User: The target is a YopX protein domain-containing protein from Desulfotomaculaceae, and the binder is a 78-residue minibinder.

Target sequence: MFIRWKGRYAYLERRYKDNNGKVKSQSKYLGQNHLLTLEKMVTASEISEHDFKMLAGCAPEGILKATKDGALTIYDEASCLLRNHRIAIFFNGSWLPGLVVKDEHGWYLKDDSGNIIGLRPGTRIRLIL

Starting binder: GLNPIEVFIDFVRLPEDTAKEISNDPNEVAEKILEQFIQQLTEYEVLDASASVERRKEPDGTIFYYFTQIIIARKKPQ

Co-folded model of the target and the binder:
Amino acid sequence: MFIRWKGRYAYLERRYKDNNGKVKSQSKYLGQNHLLTLEKMVTASEISEHDFKMLAGCAPEGILKATKDGALTIYDEASCLLRNHRIAIFFNGSWLPGLVVKDEHGWYLKDDSGNIIGLRPGTRIRLIL
Amino acid sequence: GLNPIEVFIDFVRLPEDTAKEISNDPNEVAEKILEQFIQQLTEYEVLDASASVERRKEPDGTIFYYFTQIIIARKKPQ
């Protein structure tokens, strides 16, 4: 099972075989606070604690691409990065959280430690909800 | 024919302590940052690449390293 992201909205996806041996899929809406919904599911025995630990580390992530207008997105032109969005980028072997900033020179991540890292097509990111 | 040549110019600013966690040699930090950026250009043939670093002390005494990466590349054929 895994989490499918549509922007900030999370869906729990799983496949199983029914009594006839046919592959079925199940999609459960988790909302915009997937951690809270997953915790309720553990309490209700709908998922195991192991499954919760595996799923709780998931976040919307992807590889940045450019739109025709020069914006950056991981989905489509309707879901582009905006200034002051919280993201993390994979930098120097680890995930670095920060805020999206844009100026006349381009897009970059700025964090509280004073790091400034350029954002471009190919940058691996996670959206921080 | 060949796809056009593209020039990628990018920058990174790190506090001195952050840069030193990567390496005590700022030129080695610059090389590692450049290599990471080159690795991200998987759909490109990299033709040339260079990096530079400048150490600046801000008015409040904080030391930053400013890294500039220049990559000349051509998009691979489809």

Where do they meet?

Advisor: The site consists mostly of target strands and adjoining loops, around F91 and N92 and from S113 to T123. The binder's first strand pairs with the target backbone at I116 and G118, while its second helix lies against target F91 and R120. All structures and binding effects here are computed, not measured. Each variant is compared with the baseline, meaning the best design so far.

User: With Q36N, is binding to the target tightened or loosened?

Advisor: Loosened greatly, by the look of the prediction. Binder Q36, in the second helix, rests against target F91 and hydrogen-bonds to the backbone of N92. Asparagine keeps the amide but is one carbon shorter, so it may not reach. That is an inference, since the variant cannot be placed reliably.

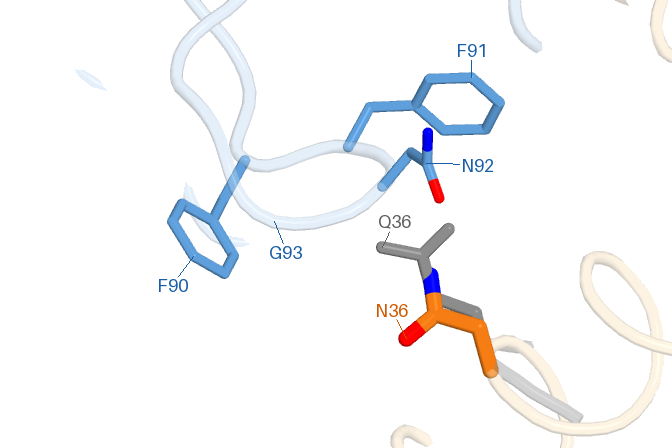
Q36N laid onto the earlier design's pose, with the old side chain gray, the new one orange and target residues, including F91 and N92, blue. Only one of the repeated predictions is pictured each time, with dashes for its possible hydrogen bonds; the description keeps to bonds found in a majority of the models.

User: Would D10F+F11Y tighten or loosen the grip on the target?

Advisor: Loosen it sharply, as modelled. In the first strand, binder D10 forms a salt bridge with target R120, and binder F11 pairs its backbone with target G118. Removing the charge is a plausible cause, but no dependable binding arrangement emerges, and the two mutations cannot be separated here.

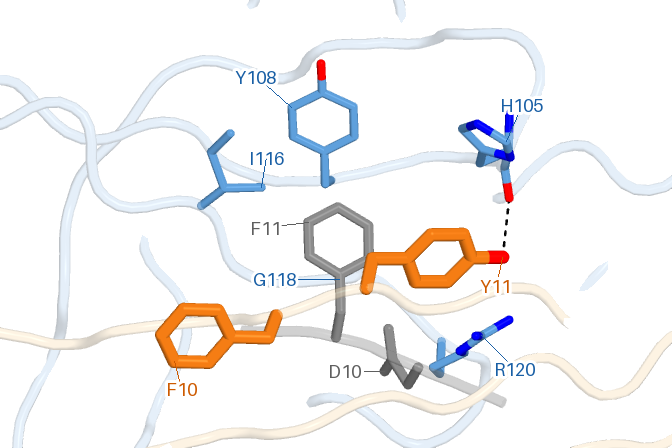
D10F+F11Y beside target Y108, G118 and R120.

User: Does V12M+F64Y sacrifice binding strength?

Advisor: Yes, much predicted strength is sacrificed. Binder V12, in the first strand, touches target I117, while binder F64, in the third, covers target G114. Both side chains grow, but the variant's position is uncertain, so contacts cannot show which is responsible.

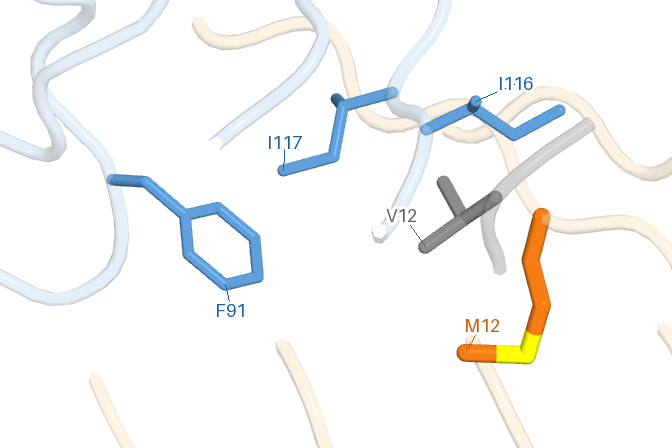
V12M near target F91, I116 and I117.

User: Would F64Y alone make the binder better?

Advisor: Probably, yes: predicted binding improves, and F64Y enters the baseline. Tyrosine lies against target G114 as phenylalanine does, where the lack of a side chain lets a ring approach the backbone. The contacts do not explain the gain, but it points to V12M as the liability in the preceding pair.

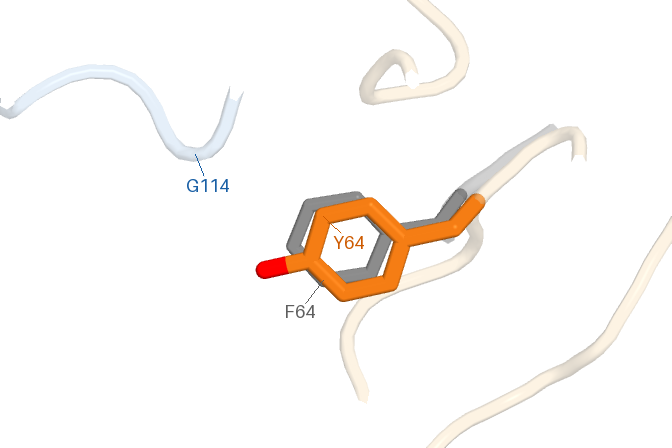
F64Y beside target G114.

User: With Q40M, is binding tightened or loosened?

Advisor: Tightened, according to the prediction, so Q40M is carried forward. Binder Q40, in the second helix, hydrogen-bonds to target R120 and touches G122. Methionine gives up that bond and stays against G122, suggesting that a flexible nonpolar chain suits this spot better than an amide.

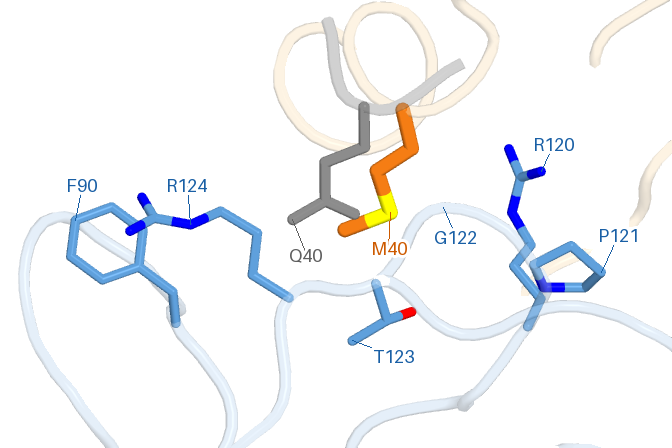
Q40M among target R120, G122 and T123.

User: Would F8D tighten or loosen the grip?

Advisor: Loosen it, by a wide computed margin. Binder F8, in the first strand, leans on target R120, and aspartate replaces that contact with a salt bridge. The new charge pair apparently cannot repay the lost nonpolar surface, and aspartate is also a poor strand former.

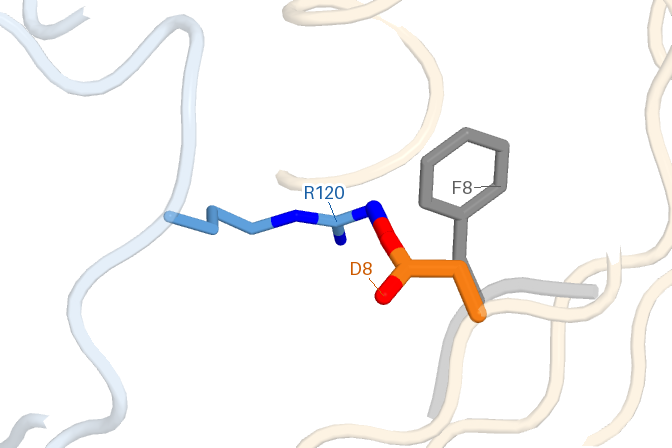
F8D beside target R120.

User: Does Y64T sacrifice binding strength?

Advisor: Yes, a large loss is predicted. Binder Y64 covers target G114, whereas the threonine variant has no trustworthy placement. Keeping a hydroxyl is evidently insufficient, and the reach and flat face of a ring probably matter.

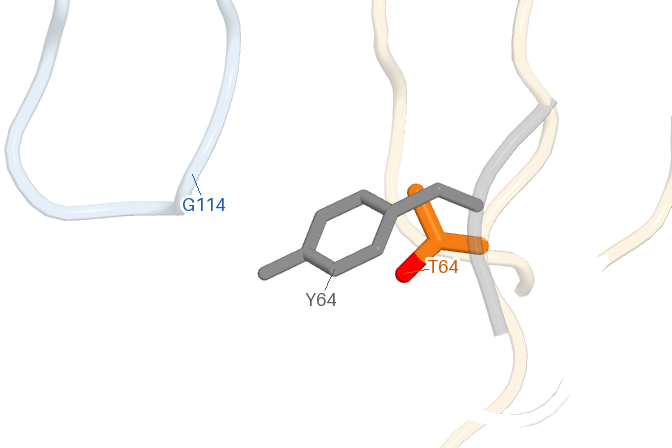
Y64T beside target G114.

User: Would F37Y make the binder better?

Advisor: Probably, yes: modelled binding is stronger, and F37Y joins the baseline. Binder F37, in the second helix, lies against target R120 and shares a hydrogen bond with it involving the backbone. Tyrosine keeps the packing but bonds instead to the backbone of target G118. Its hydroxyl plausibly adds a polar anchor while the ring stays useful.

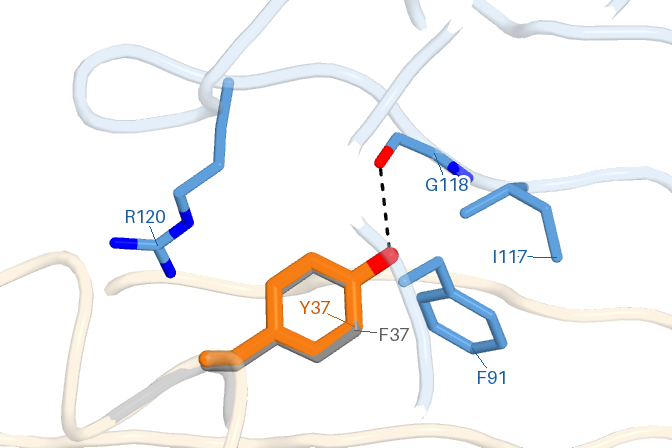
F37Y near target F91, G118 and R120.

User: With V12M alone, is binding tightened or loosened?

Advisor: Loosened considerably, the prediction suggests. Binder V12 touches target I117, and methionine reaches both I117 and F91, so added contact does not guarantee improvement. Compact, branched valine may support the paired strand better, though the contacts do not establish that.

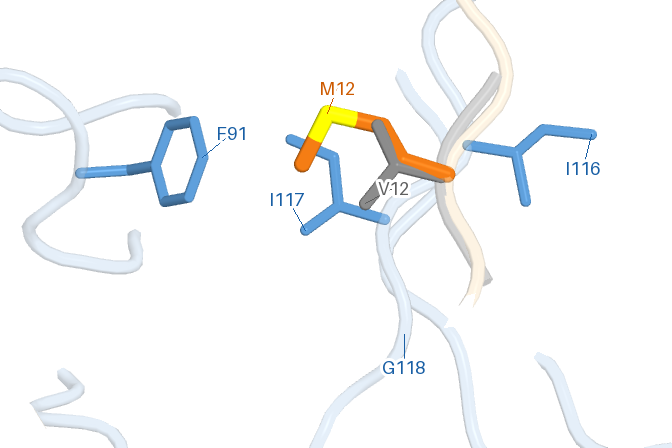
V12M near target F91, I117 and G118.

User: Would R13K tighten or loosen the grip?

Advisor: Loosen it, though the predicted loss is less severe than with V12M. Binder R13, in the first strand, hydrogen-bonds to the backbone of target G114. Lysine retains the backbone pairing and packing with target I116 but loses that bond, and binder Y64 also loses contact with G114. Arginine's broad, forked tip may organize this corner.

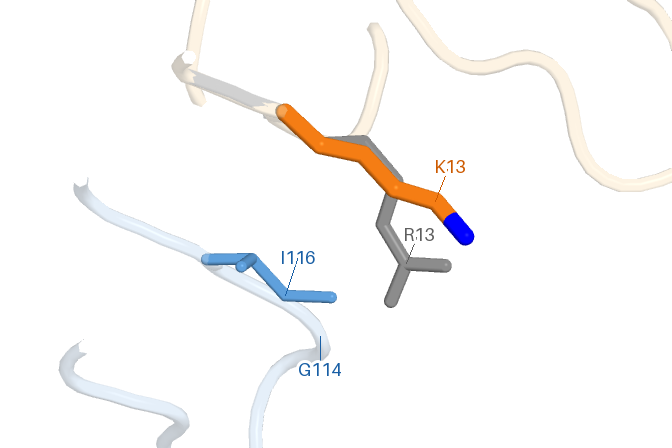
R13K beside target G114 and I116.

User: Does D10Y sacrifice binding strength?

Advisor: Yes, computed strength falls steeply. Tyrosine still touches target R120, but the salt bridge disappears, as does binder F8's contact with that arginine. Together with D10F+F11Y, this suggests that a ring cannot replace the negative charge at position 10.

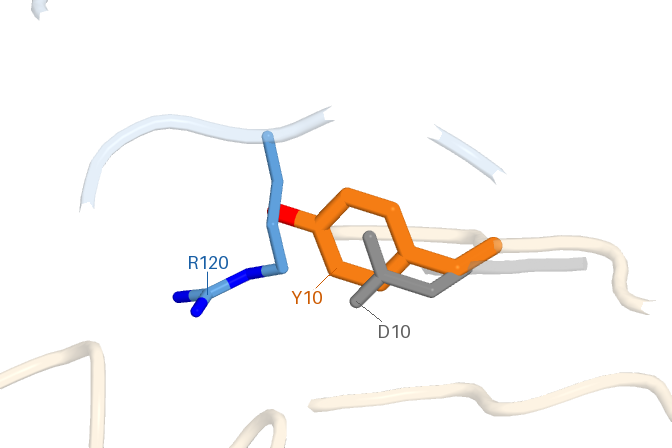
D10Y beside target R120.

User: Would L14V make the binder better?

Advisor: Probably not; it looks far worse in the prediction. Binder L14, in the first strand, sits against target N115. Valine is shorter and may fail to fill that space, but the modelled complex is too uncertain to confirm it.

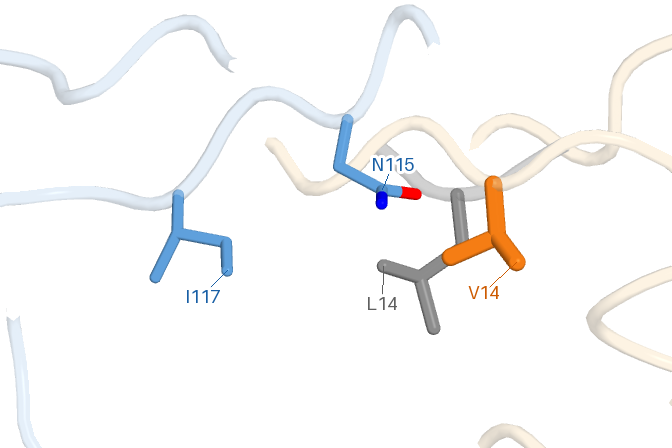
L14V near target N115 and I117.

User: With I71V, is binding tightened or loosened?

Advisor: Loosened markedly, as computed. Binder I71, in the third strand, only grazes target R120, and valine has no lasting target contact. Elsewhere, binder F8 comes away from target R120, binder Q36 leaves target F91, and binder Y37 loses its bond to target G118. Isoleucine may therefore brace the residues that form the interface.

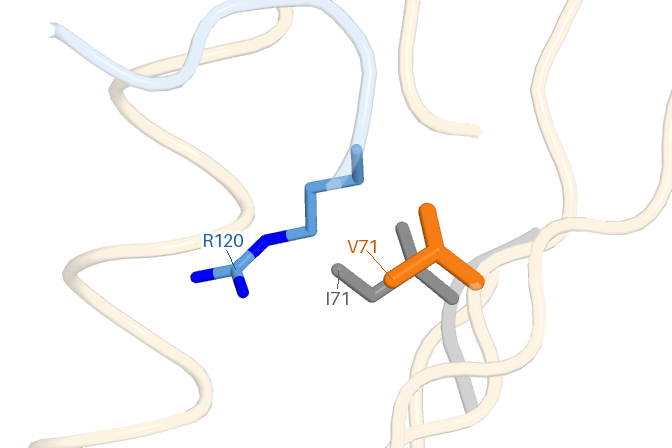
I71V near target R120.

User: Would F11I+L14Y tighten or loosen the grip?

Advisor: It is expected to loosen it greatly. Binder F11 pairs with target G118, and binder L14 meets target N115, but the variant finds no convincing fit. Isoleucine could still make a backbone bond, so side-chain shape may be the problem, at either position or both.

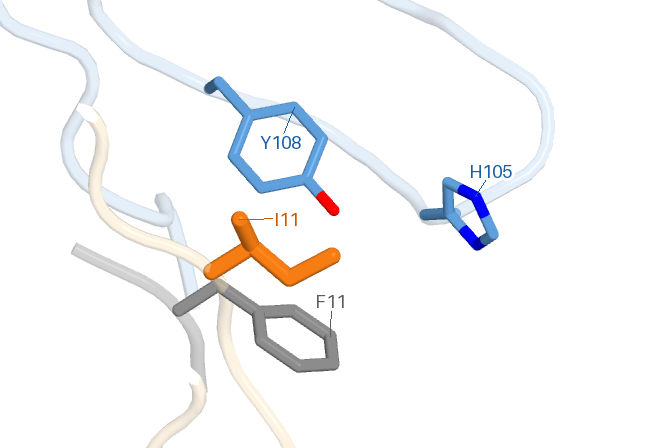
F11I near target H105 and Y108.

User: Does E6K+Q36Y sacrifice binding strength?

Advisor: No, predicted strength improves, and both mutations enter the baseline. Binder position 6, in the first strand, has no persistent target contact before or after. Binder Y36 stays against target F91 but lacks glutamine's bond to N92. Meanwhile, binder Y37 gains a backbone hydrogen bond with target R120, and binder I33 loses touch with target F91. Contact between aromatic rings could help, as could the charge reversal, but neither mutation can be credited alone.

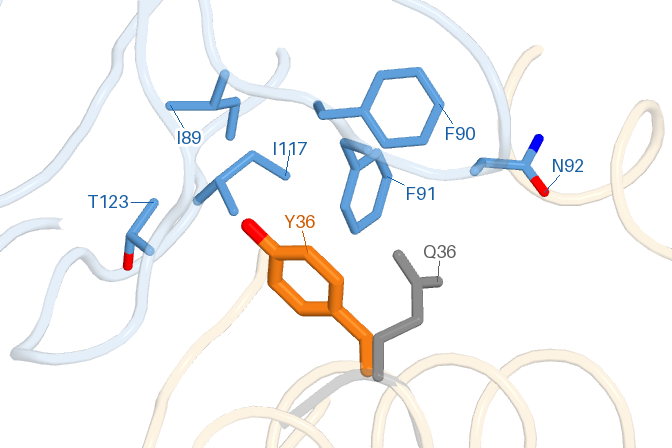
Q36Y among target F91, N92 and I117.

User: Would F8L make the binder better?

Advisor: Probably not; predicted binding looks about unchanged, so the baseline keeps F8. Leucine only brushes target R120, which also loses its backbone hydrogen bond with binder Y37 and its packing with binder L41. Set beside F8D, this suggests that nonpolar character matters more here than the ring itself.

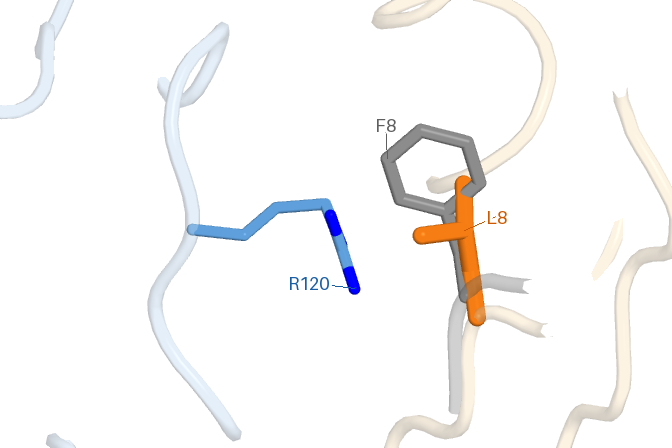
F8L beside target R120.

User: With P15R, is binding tightened or loosened?

Advisor: Seemingly neither, as modelled, so P15 stays. Binder P15, in the first strand, rests on target G114 and N115. Arginine instead touches target S113 and makes a backbone hydrogen bond with N115, while binder T18 gains packing and a hydrogen bond with N115. The gains and losses may roughly cancel.

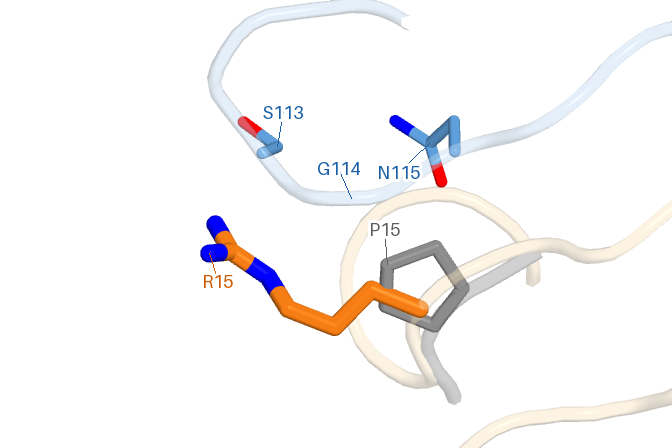
P15R near target S113, G114 and N115.

User: Which design is best overall?

Advisor: The one carrying E6K+Q36Y+F37Y+Q40M+F64Y. It is predicted to bind far better than the start, with a confidently modelled interface.

Its sequence: GLNPIKVFIDFVRLPEDTAKEISNDPNEVAEKILEYYIQMLTEYEVLDASASVERRKEPDGTIYYYFTQIIIARKKPQ

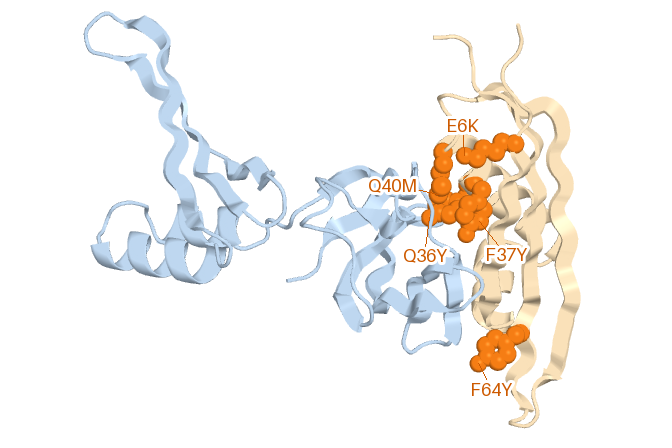
The whole final complex, with the target pale blue, the binder pale orange and side chains that differ from the start as orange spheres.

User: What does this target want from a binder?

Advisor: The predictions favor a strand paired to target I116 and G118 through the backbones of binder R13 and F11. Along it, they favor a nonpolar residue at 8 and aspartate at 10 for target R120, compact valine at 12 for target I117, arginine at 13 for target G114, and leucine at 14 for target N115. Position 15 accepts proline or arginine.

In the second helix, they favor tyrosine at 37 for target G118 and R120, methionine at 40 for target G122 and T123, and enough reach at 36 to meet target F91, as tyrosine has in combination with K6. In the third strand, they favor tyrosine at 64 over target G114 and a supporting isoleucine at 71.

They argue against aspartate at 8, a ring at 10, methionine at 12, lysine at 13, and shorter side chains at 14, 36, 64 or 71.